A lone tyrosine stands out among the many leucines and isoleucines of the binding site on this target, a DUF1902 domain-containing protein from Taylorella. The binder is an 86-residue minibinder. Every verdict on binding here comes from a computed assessment of a predicted structure, with nothing measured.

Target sequence: MLGYRIGLPFWKSFAKLGIPLSLRIIIKHDEEANVYYATSPDLKSLIVESDTIENLLKEIELVIEDLLEVFIAKAHTIANPKIMFPSKSISI

Starting binder: NNLNEPRPLLTKEEIKALGKLFERLEKIFGPGNVVWFIDIIFAGKAIDNLKIIMFYYGKEGPEEFERIVREFFEKHPELEYEIRIN

Co-folded model of the target and the binder:
């Protein structure tokens, strides 16, 4: 099971060619803030926090759904997750 | 969109069970010693595979950590996992 890592050069082009992609997510506990959080070594803008692991995992699923919709449809916006389009596609 | 996935990322039952596992491991081994890693493979818009990697960074009881994690995933054979002792 191999996928081209999201965030590597040309990963968006490989996605359009149908090559499988991969994403790593790290989950930790911030003891001082008493929250759980998730980050990704592959996608630095991915940061999610929650007060329980259950809610954290649910929020991760939502972020992944948004990621799939954006990346498959709009390959040029992935490096700057704030947006999108229409008049803003140039500001990646 | 999710209707076209071969399988969901995690079911509600899997999410709840994994949350309890993480909390149990932190209670036994210390919060700073346990880290989860989720490696997801996408095929187009579908999730093709998901692997859960459990990292243990503590110095005491790595065999007990492994046993607890293995016992959990034996009850959840649909979940692919790996254990790493650092």
């Amino acid at each position: 099971m191999l996928g081209y890592r999201i965030g590597l050069p040309f990963w968006k082009s490989f996605a359009k060619l149908g090559i499988p992609l991969s994403l790593r997510i790290i989950i930790k506990h911030d003891e001082e803030a008493n929250v759980y959080y998730a980050t990704s070594p592959d996608l630095k803008s991915l940061i999610v926090e929650s007060d329980t692991i259950e809610n954290l995992l649910k929020e991760i699923e939502l972020v992944i759904e948004d990621l799939l919709e954006v990346f498959i449809a709009k390959a040029h916006t992935i490096a700057n997750p704030k947006i999108m389009f229409p008049s803003k596609s140039i500001s990646i | 969109n999710n209707l076209n996935e071969p399988r969901p990322l995690l079911t509600k039952e899997e999410i709840k069970a994994l949350g309890k596992l993480f909390e149990r491991l932190e209670k036994i081994f210390g919060p700073g010693n346990v880290v989860w890693f989720i490696d997801i493979i996408f095929a187009g818009k579908a999730i093709d595979n998901l692997k859960i990697i459990m990292f243990y960074y503590g110095k005491e009881g790595p065999e007990e950590f492994e046993r607890i994690v293995r016992e959990f995933f034996e009850k959840h054979p649909e979940l692919e996992y790996e254990i790493r002792i650092n």

That tyrosine, target Tyr36, meets the binder's first helix, while the binder's first strand pairs with the target strand from Leu21 to Ile27. Each trial makes one or two swaps in the template, meaning the best design so far.

## Trial 1: Position 40

Asparagine in place of binder Ile40 is predicted to weaken binding severely. The isoleucine sits in the first strand, its backbone hydrogen-bonded to that of target Leu23. The variant has no reliable modelled placement, so its contacts are unknown, though burying a polar amide at this greasy seam would plausibly be costly. The template stays.

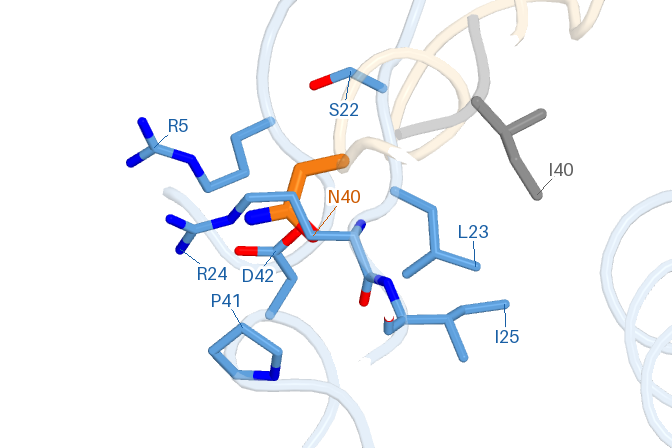
Asparagine in place of Ile40, overlaid on the earlier pose, with the old side chain gray, the new one orange, and target Arg5, Ser22, Leu23, Arg24, Ile25, Pro41 and Asp42 blue. Each close-up shows one of several predicted models, with close polar atoms joined by dashes; some don't hold up in repeat predictions, and the text doesn't count them.

## Trial 2: Positions 22 and 42

Histidine in place of Phe22, with tyrosine in place of Phe42, is predicted to be harmless but no improvement. On the binder's helix, histidine still rests against target Tyr36 and Ile53. On the strand, tyrosine keeps the backbone bond to target Leu21 and touches Leu23, Ile64 and Leu68, but gives up packing against Ile6 and Leu21. Other rings seem acceptable at both positions, though neither is kept.

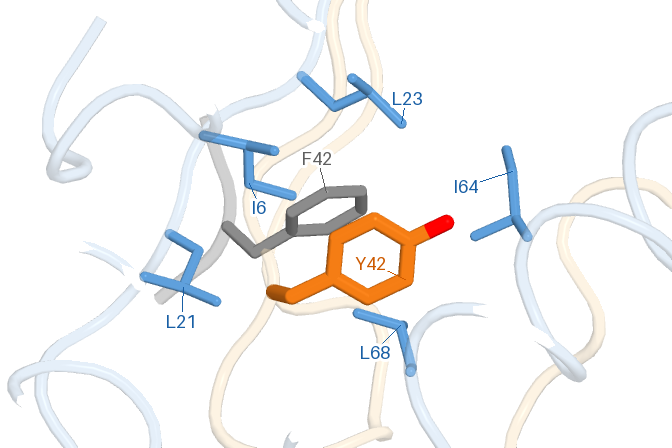
Tyrosine in place of Phe42, among target Ile6, Leu21, Leu23, Ile64 and Leu68.

## Trial 3: Positions 39 and 42

Glutamate in place of Asp39 and arginine in place of Phe42 are together predicted to diminish binding, and are dropped. Binder Asp39 only grazes the target strand, whereas Phe42 occupies a hydrophobic pocket. A charge in that pocket is the likelier problem, but the swaps are not separated and the variant's pose is too uncertain to inspect.

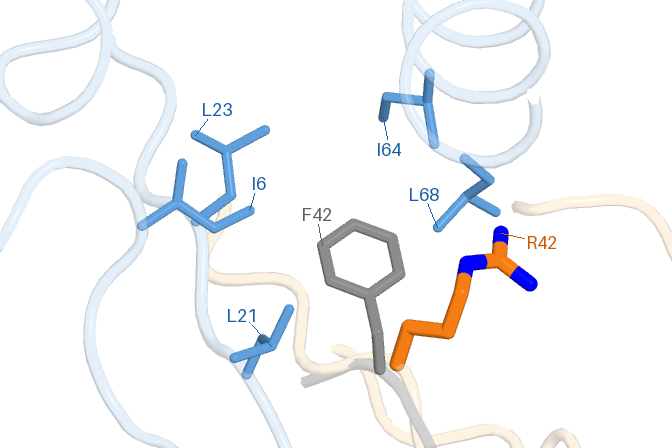
Arginine in place of Phe42, overlaid on the earlier pose, with target Ile6, Leu21, Leu23, Ile64 and Leu68.

## Trial 4: Positions 16 and 37

With tyrosine in place of both Lys16 and Phe37, predicted binding is about the same. Either residue at helix position 16 scarcely reaches target Glu54. On the strand, Tyr37 keeps the contact with target Ile26 and adds Arg24, while the salt bridge from binder Lys45 to target Glu69 disappears. The template is unchanged.

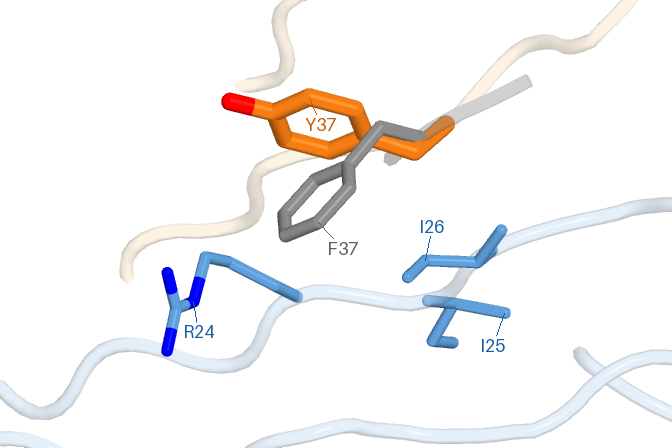
Tyrosine in place of Phe37, beside target Arg24, Ile25 and Ile26.

## Trial 5: Positions 18 and 41

Isoleucine in place of Leu18, plus tyrosine in place of Ile41, is predicted to make little difference. Binder Ile18 sits more snugly against target Leu57, and Tyr41 covers target Met1 and Ser22 as isoleucine does. The pose shifts and the binder's Lys45 salt bridge is again lost, perhaps offsetting the closer packing. Neither swap carries forward.

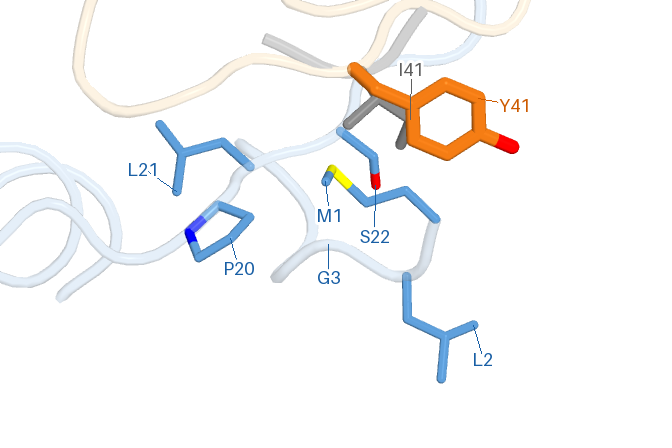
Tyrosine in place of Ile41, near target Met1, Leu2, Gly3, Pro20, Leu21 and Ser22.

## Trial 6: Positions 19 and 36

Serine in place of Gly19 and valine in place of Trp36 are predicted to strengthen binding greatly. Where glycine hardly meets target Ile53, serine nestles against both Ile53 and Glu54. Binder Val36 keeps the backbone bond to target Ile27 but loses tryptophan's side-chain contact with it.

Glycine tends to destabilize helices and valine favors strands, so each swap may suit the binder's own fold, although their shares of the gain are unknown. Both enter the template.

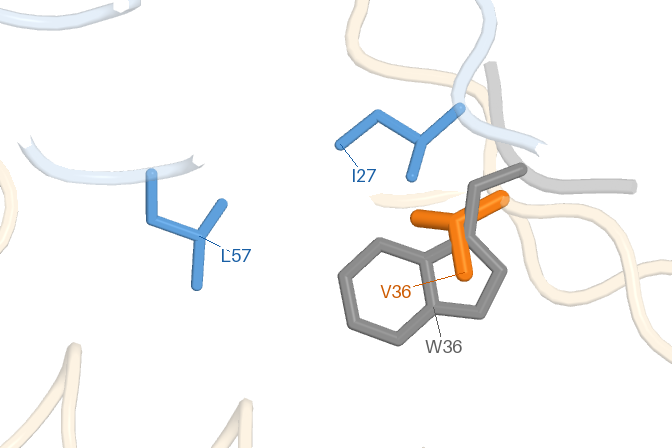
Valine in place of Trp36, with target Ile27 and Leu57.

## Trial 7: Positions 22 and 41

Lysine in place of Phe22, paired with valine in place of Ile41, is predicted to be harmful. Lysine reaches target Ile27 and Ile53 but abandons Tyr36. Binder Ile41 touches target Met1 and Leu2 in this template, while the shorter valine reaches only Met1. Contacts with target Lys28, Glu31 and Lys58 also vanish. Either swap could be loosening the fit, and both are discarded.

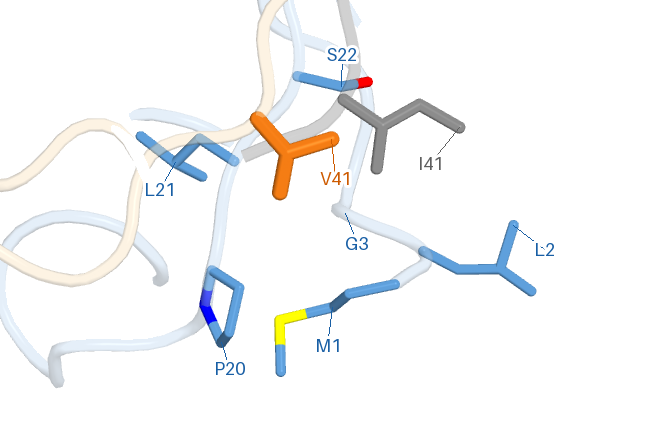
Valine in place of Ile41, near target Met1, Leu2, Gly3, Pro20, Leu21 and Ser22.

## Trial 8: Positions 36 and 37

Predicted binding holds steady with phenylalanine in place of Val36 and isoleucine in place of Phe37. The new ring lies against target Ile27 and Leu57 with the backbone bond intact, and binder Ile37 takes over the contact with target Ile26. Extra packing does not always bring an advantage, and the template stands.

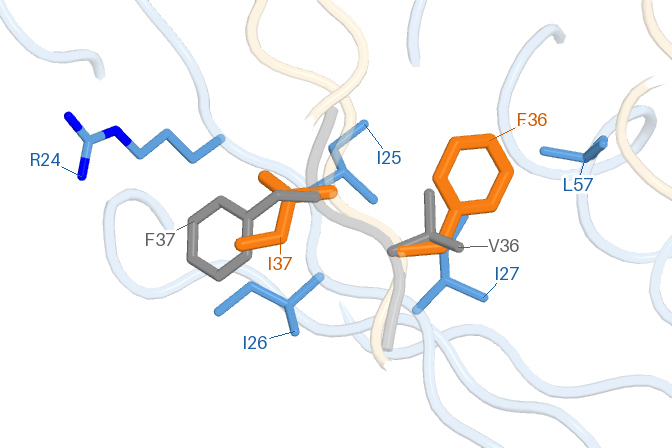
Phenylalanine in place of Val36 and isoleucine in place of Phe37, with target Arg24, Ile25, Ile26, Ile27 and Leu57.

## Trial 9: Positions 36 and 41

Phenylalanine in place of Val36, now with threonine in place of Ile41, is predicted to weaken binding. The ring makes the same contacts as in the previous trial, but threonine only brushes target Met1, Leu2 and their neighbors. Since Phe36 is tolerated in that other pairing, suspicion falls on the smaller, more polar residue at binder position 41. The pair is set aside.

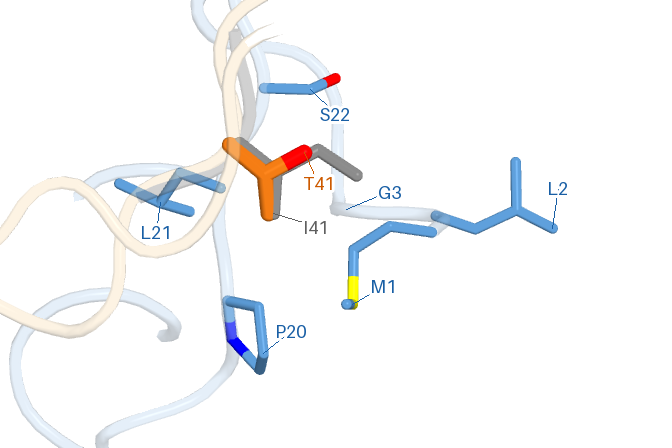
Threonine in place of Ile41, near target Met1, Leu2, Gly3, Pro20, Leu21 and Ser22.

## Trial 10: Position 45

Glycine in place of Lys45 is predicted to boost binding, and here a single swap earns the credit. The loop lysine leans on target Ile72, whereas glycine makes almost no contact. Elsewhere, binder Ser19 gains a hydrogen bond to the backbone of target Glu54, binder Glu26 meets target Tyr36, and binder Ala43 meets target Pro20. Binder Lys16 and Phe42 lose touch with target Glu54 and Leu23, respectively.

Glycine's flexibility may let the loop turn more easily and the binder settle differently. It joins the template.

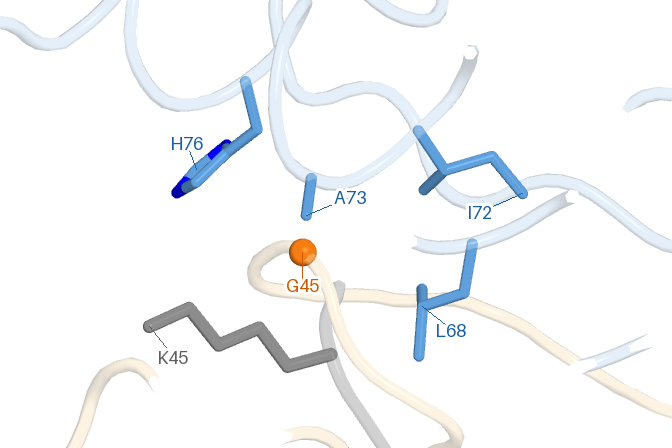
Glycine in place of Lys45, beside target Leu68, Ile72, Ala73 and His76.

## Trial 11: Positions 37 and 38

Glutamate in place of Phe37, together with leucine in place of Ile38, is predicted to be helpful. Glutamate lies along target Arg24 as well as Ile26, and its charge may suit the arginine, although no salt bridge appears. Leucine preserves the backbone bond to target Ile25 and the packing against Ile27. Binder Leu18 now engages target Leu57, and binder Phe42 regains target Leu23. Neither swap can be credited alone, and both carry forward.

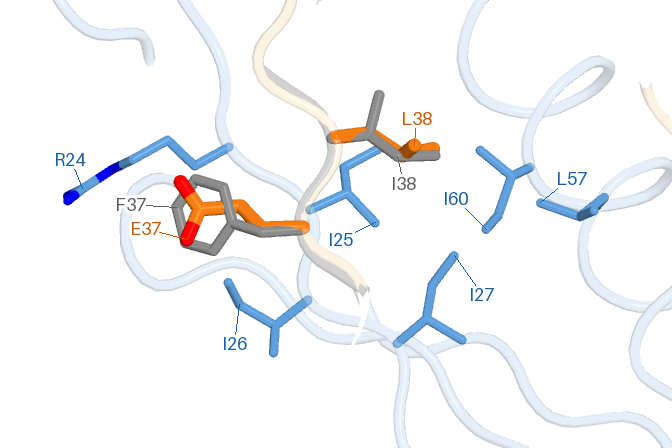
Leucine in place of Ile38 and glutamate in place of Phe37, with target Arg24, Ile25, Ile26, Ile27, Leu57 and Ile60.

## Trial 12: Positions 38 and 41

Arginine in place of Leu38 and valine in place of Ile41 are predicted to diminish binding sharply. Arginine retains the strand contacts and even forms a salt bridge with target Glu61, while valine keeps target Met1 but loses Ser22. On the binder's helix, Leu18 lets go of target Leu57 and Ser19 loses its hydrogen bond.

The salt bridge probably cannot repay the cost of putting a charge among the target's isoleucines, though valine, also present in trial 7, may share the blame. The template stays.

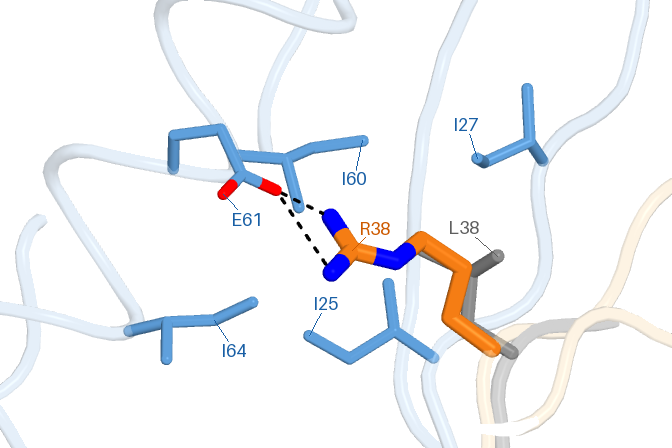
Arginine in place of Leu38, among target Ile25, Ile27, Ile60, Glu61 and Ile64.

## Trial 13: Positions 10 and 26

Tyrosine in place of Leu10, with serine in place of Glu26, is predicted to be neutral. Loop position 10 trades a backbone hydrogen bond with target Glu61 for packing and a hydrogen bond at target Leu57. Serine loses glutamate's bonds to target His29 and Tyr36. New contacts, including binder Leu38 with target Ile60, may balance the losses. Neither swap is adopted.

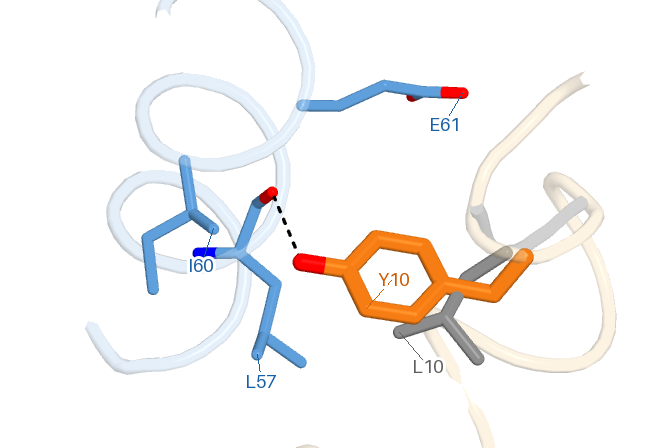
Tyrosine in place of Leu10, beside target Leu57, Ile60 and Glu61.

## Trial 14: Positions 19 and 31

Little change in binding is predicted for alanine in place of Ser19 and lysine in place of Pro31. Alanine fits against target Ile53 and Glu54 without serine's hydrogen bond, suggesting that the hydroxyl is dispensable. In the binder's loop, lysine keeps proline's contact with target His29 but not Glu31. The template remains as it is.

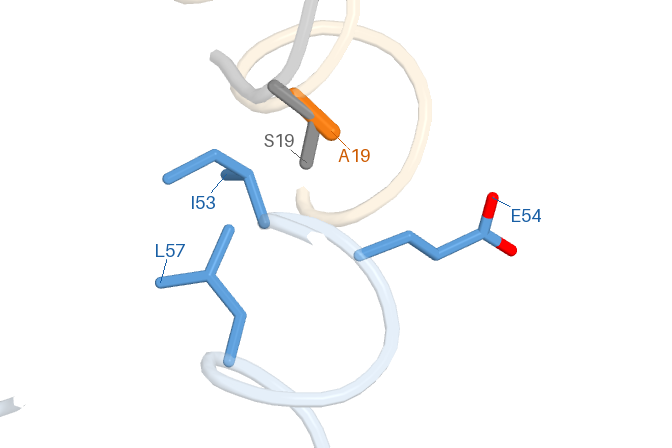
Alanine in place of Ser19, with target Ile53, Glu54 and Leu57.

## Trial 15: Positions 22 and 26

Valine in place of Phe22 and isoleucine in place of Glu26 are predicted to be harmless, with no gain to carry forward. Valine holds target Ile53 but not Tyr36, which isoleucine still covers despite losing glutamate's hydrogen bonds. This end of the binder's helix apparently needs neither a ring nor those polar bonds when nonpolar contact remains.

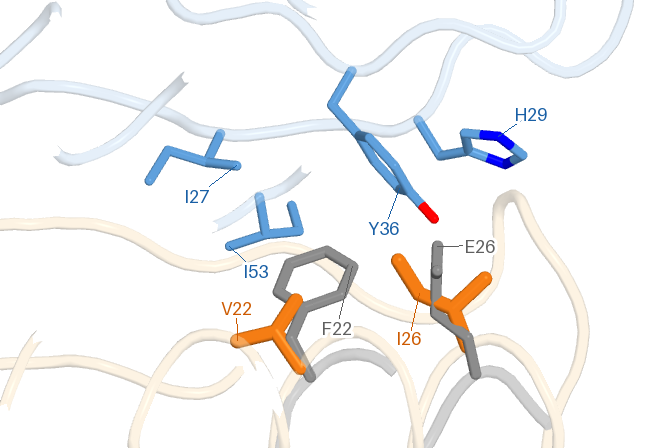
Isoleucine in place of Glu26 and valine in place of Phe22, with target Ile27, His29, Tyr36 and Ile53.

## Trial 16: Positions 15 and 47

Putting valine in place of both Ile15 and Ile47 leaves predicted binding much as it is. On the helix, Val15 keeps target Glu54 and Leu57 but loses Lys58. On the second strand, Val47 largely withdraws from target Ile64 and Leu68. These contacts seem to contribute little, and the template keeps its isoleucines.

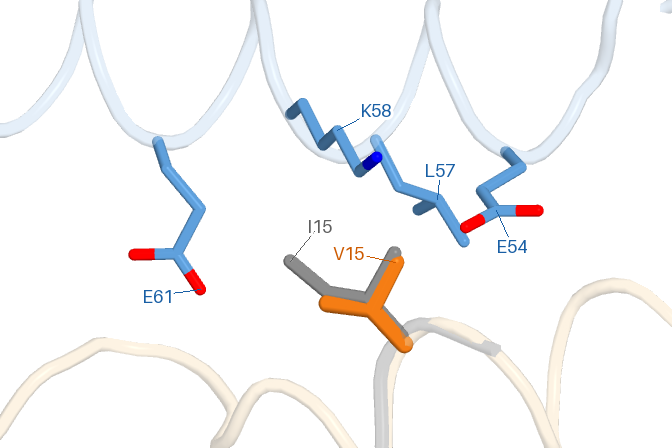
Valine in place of Ile15, facing target Glu54, Leu57, Lys58 and Glu61.

## Trial 17: Position 37

Aspartate in place of Glu37 is predicted neither to strengthen nor to weaken binding. The shorter acid still touches target Ile26 but no longer lies along Arg24, so that packing looks optional. Glutamate stays.

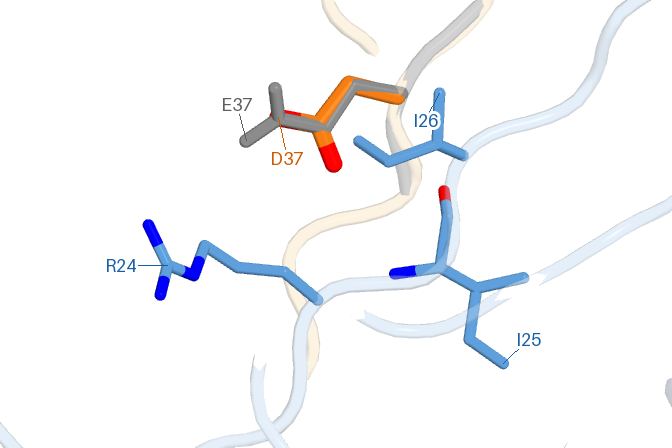
Aspartate in place of Glu37, beside target Arg24, Ile25 and Ile26.

## Trial 18: Positions 15 and 38

Phenylalanine in place of Ile15, combined with methionine in place of Leu38, is predicted to be harmful. Methionine reproduces leucine's strand contacts, while the ring touches target Leu57 and Lys58 but loses Glu54. Binder Leu10 and Ser19 lose their hydrogen bonds to the target helix, and binder Leu18 parts from it too. The bulky ring may push the helices apart, though methionine cannot be cleared. Neither is kept.

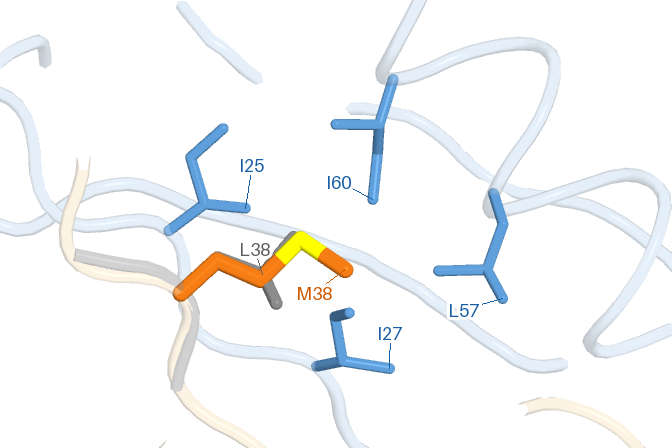
Methionine in place of Leu38, among target Ile25, Ile27, Leu57 and Ile60.

## What the target wants

The best design overall is the template from trial 11, predicted to bind far more strongly than the start, with a confidently modelled interface. It differs from the start in carrying Ser19, Val36, Glu37, Leu38 and Gly45.

Final binder: NNLNEPRPLLTKEEIKALSKLFERLEKIFGPGNVVVELDIIFAGGAIDNLKIIMFYYGKEGPEEFERIVREFFEKHPELEYEIRIN

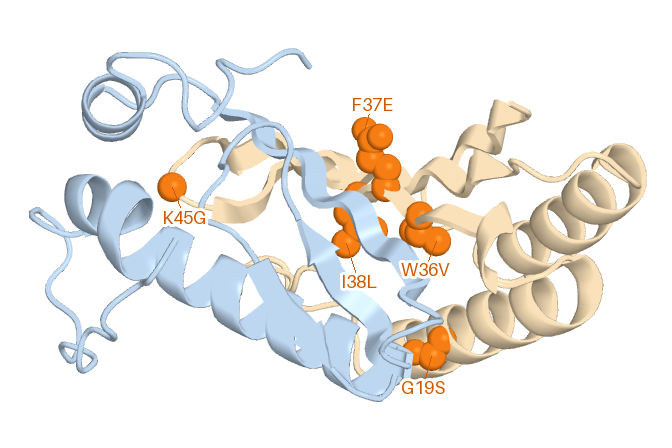
The final complex, with the target pale blue, the binder pale orange and the side chains that differ from the start as orange spheres.

The predictions favor a binder strand whose positions 36, 38, 40 and 42 pair backbone to backbone with target Ile27, Ile25, Leu23 and Leu21. The preferred side chains are nonpolar: valine or phenylalanine at 36, leucine at 38, isoleucine at 40, and an aromatic ring at 42 reaching target Ile64 and Leu68. On the strand's other face, position 41 appears to need a sizeable side chain against target Met1, while 37 accepts acidic and hydrophobic residues alike.

On the binder's helix, the predictions favor a compact aliphatic residue at 15, serine or alanine at 19, and side chains at 22 and 26 that between them cover target Ile53 and Tyr36. Glycine is preferred to lysine at loop position 45.

They argue most directly against asparagine at binder position 40. From paired swaps, and so less certainly, they also discourage arginine at 38 or 42, lysine at 22, valine or threonine at 41, and a bulky ring at 15.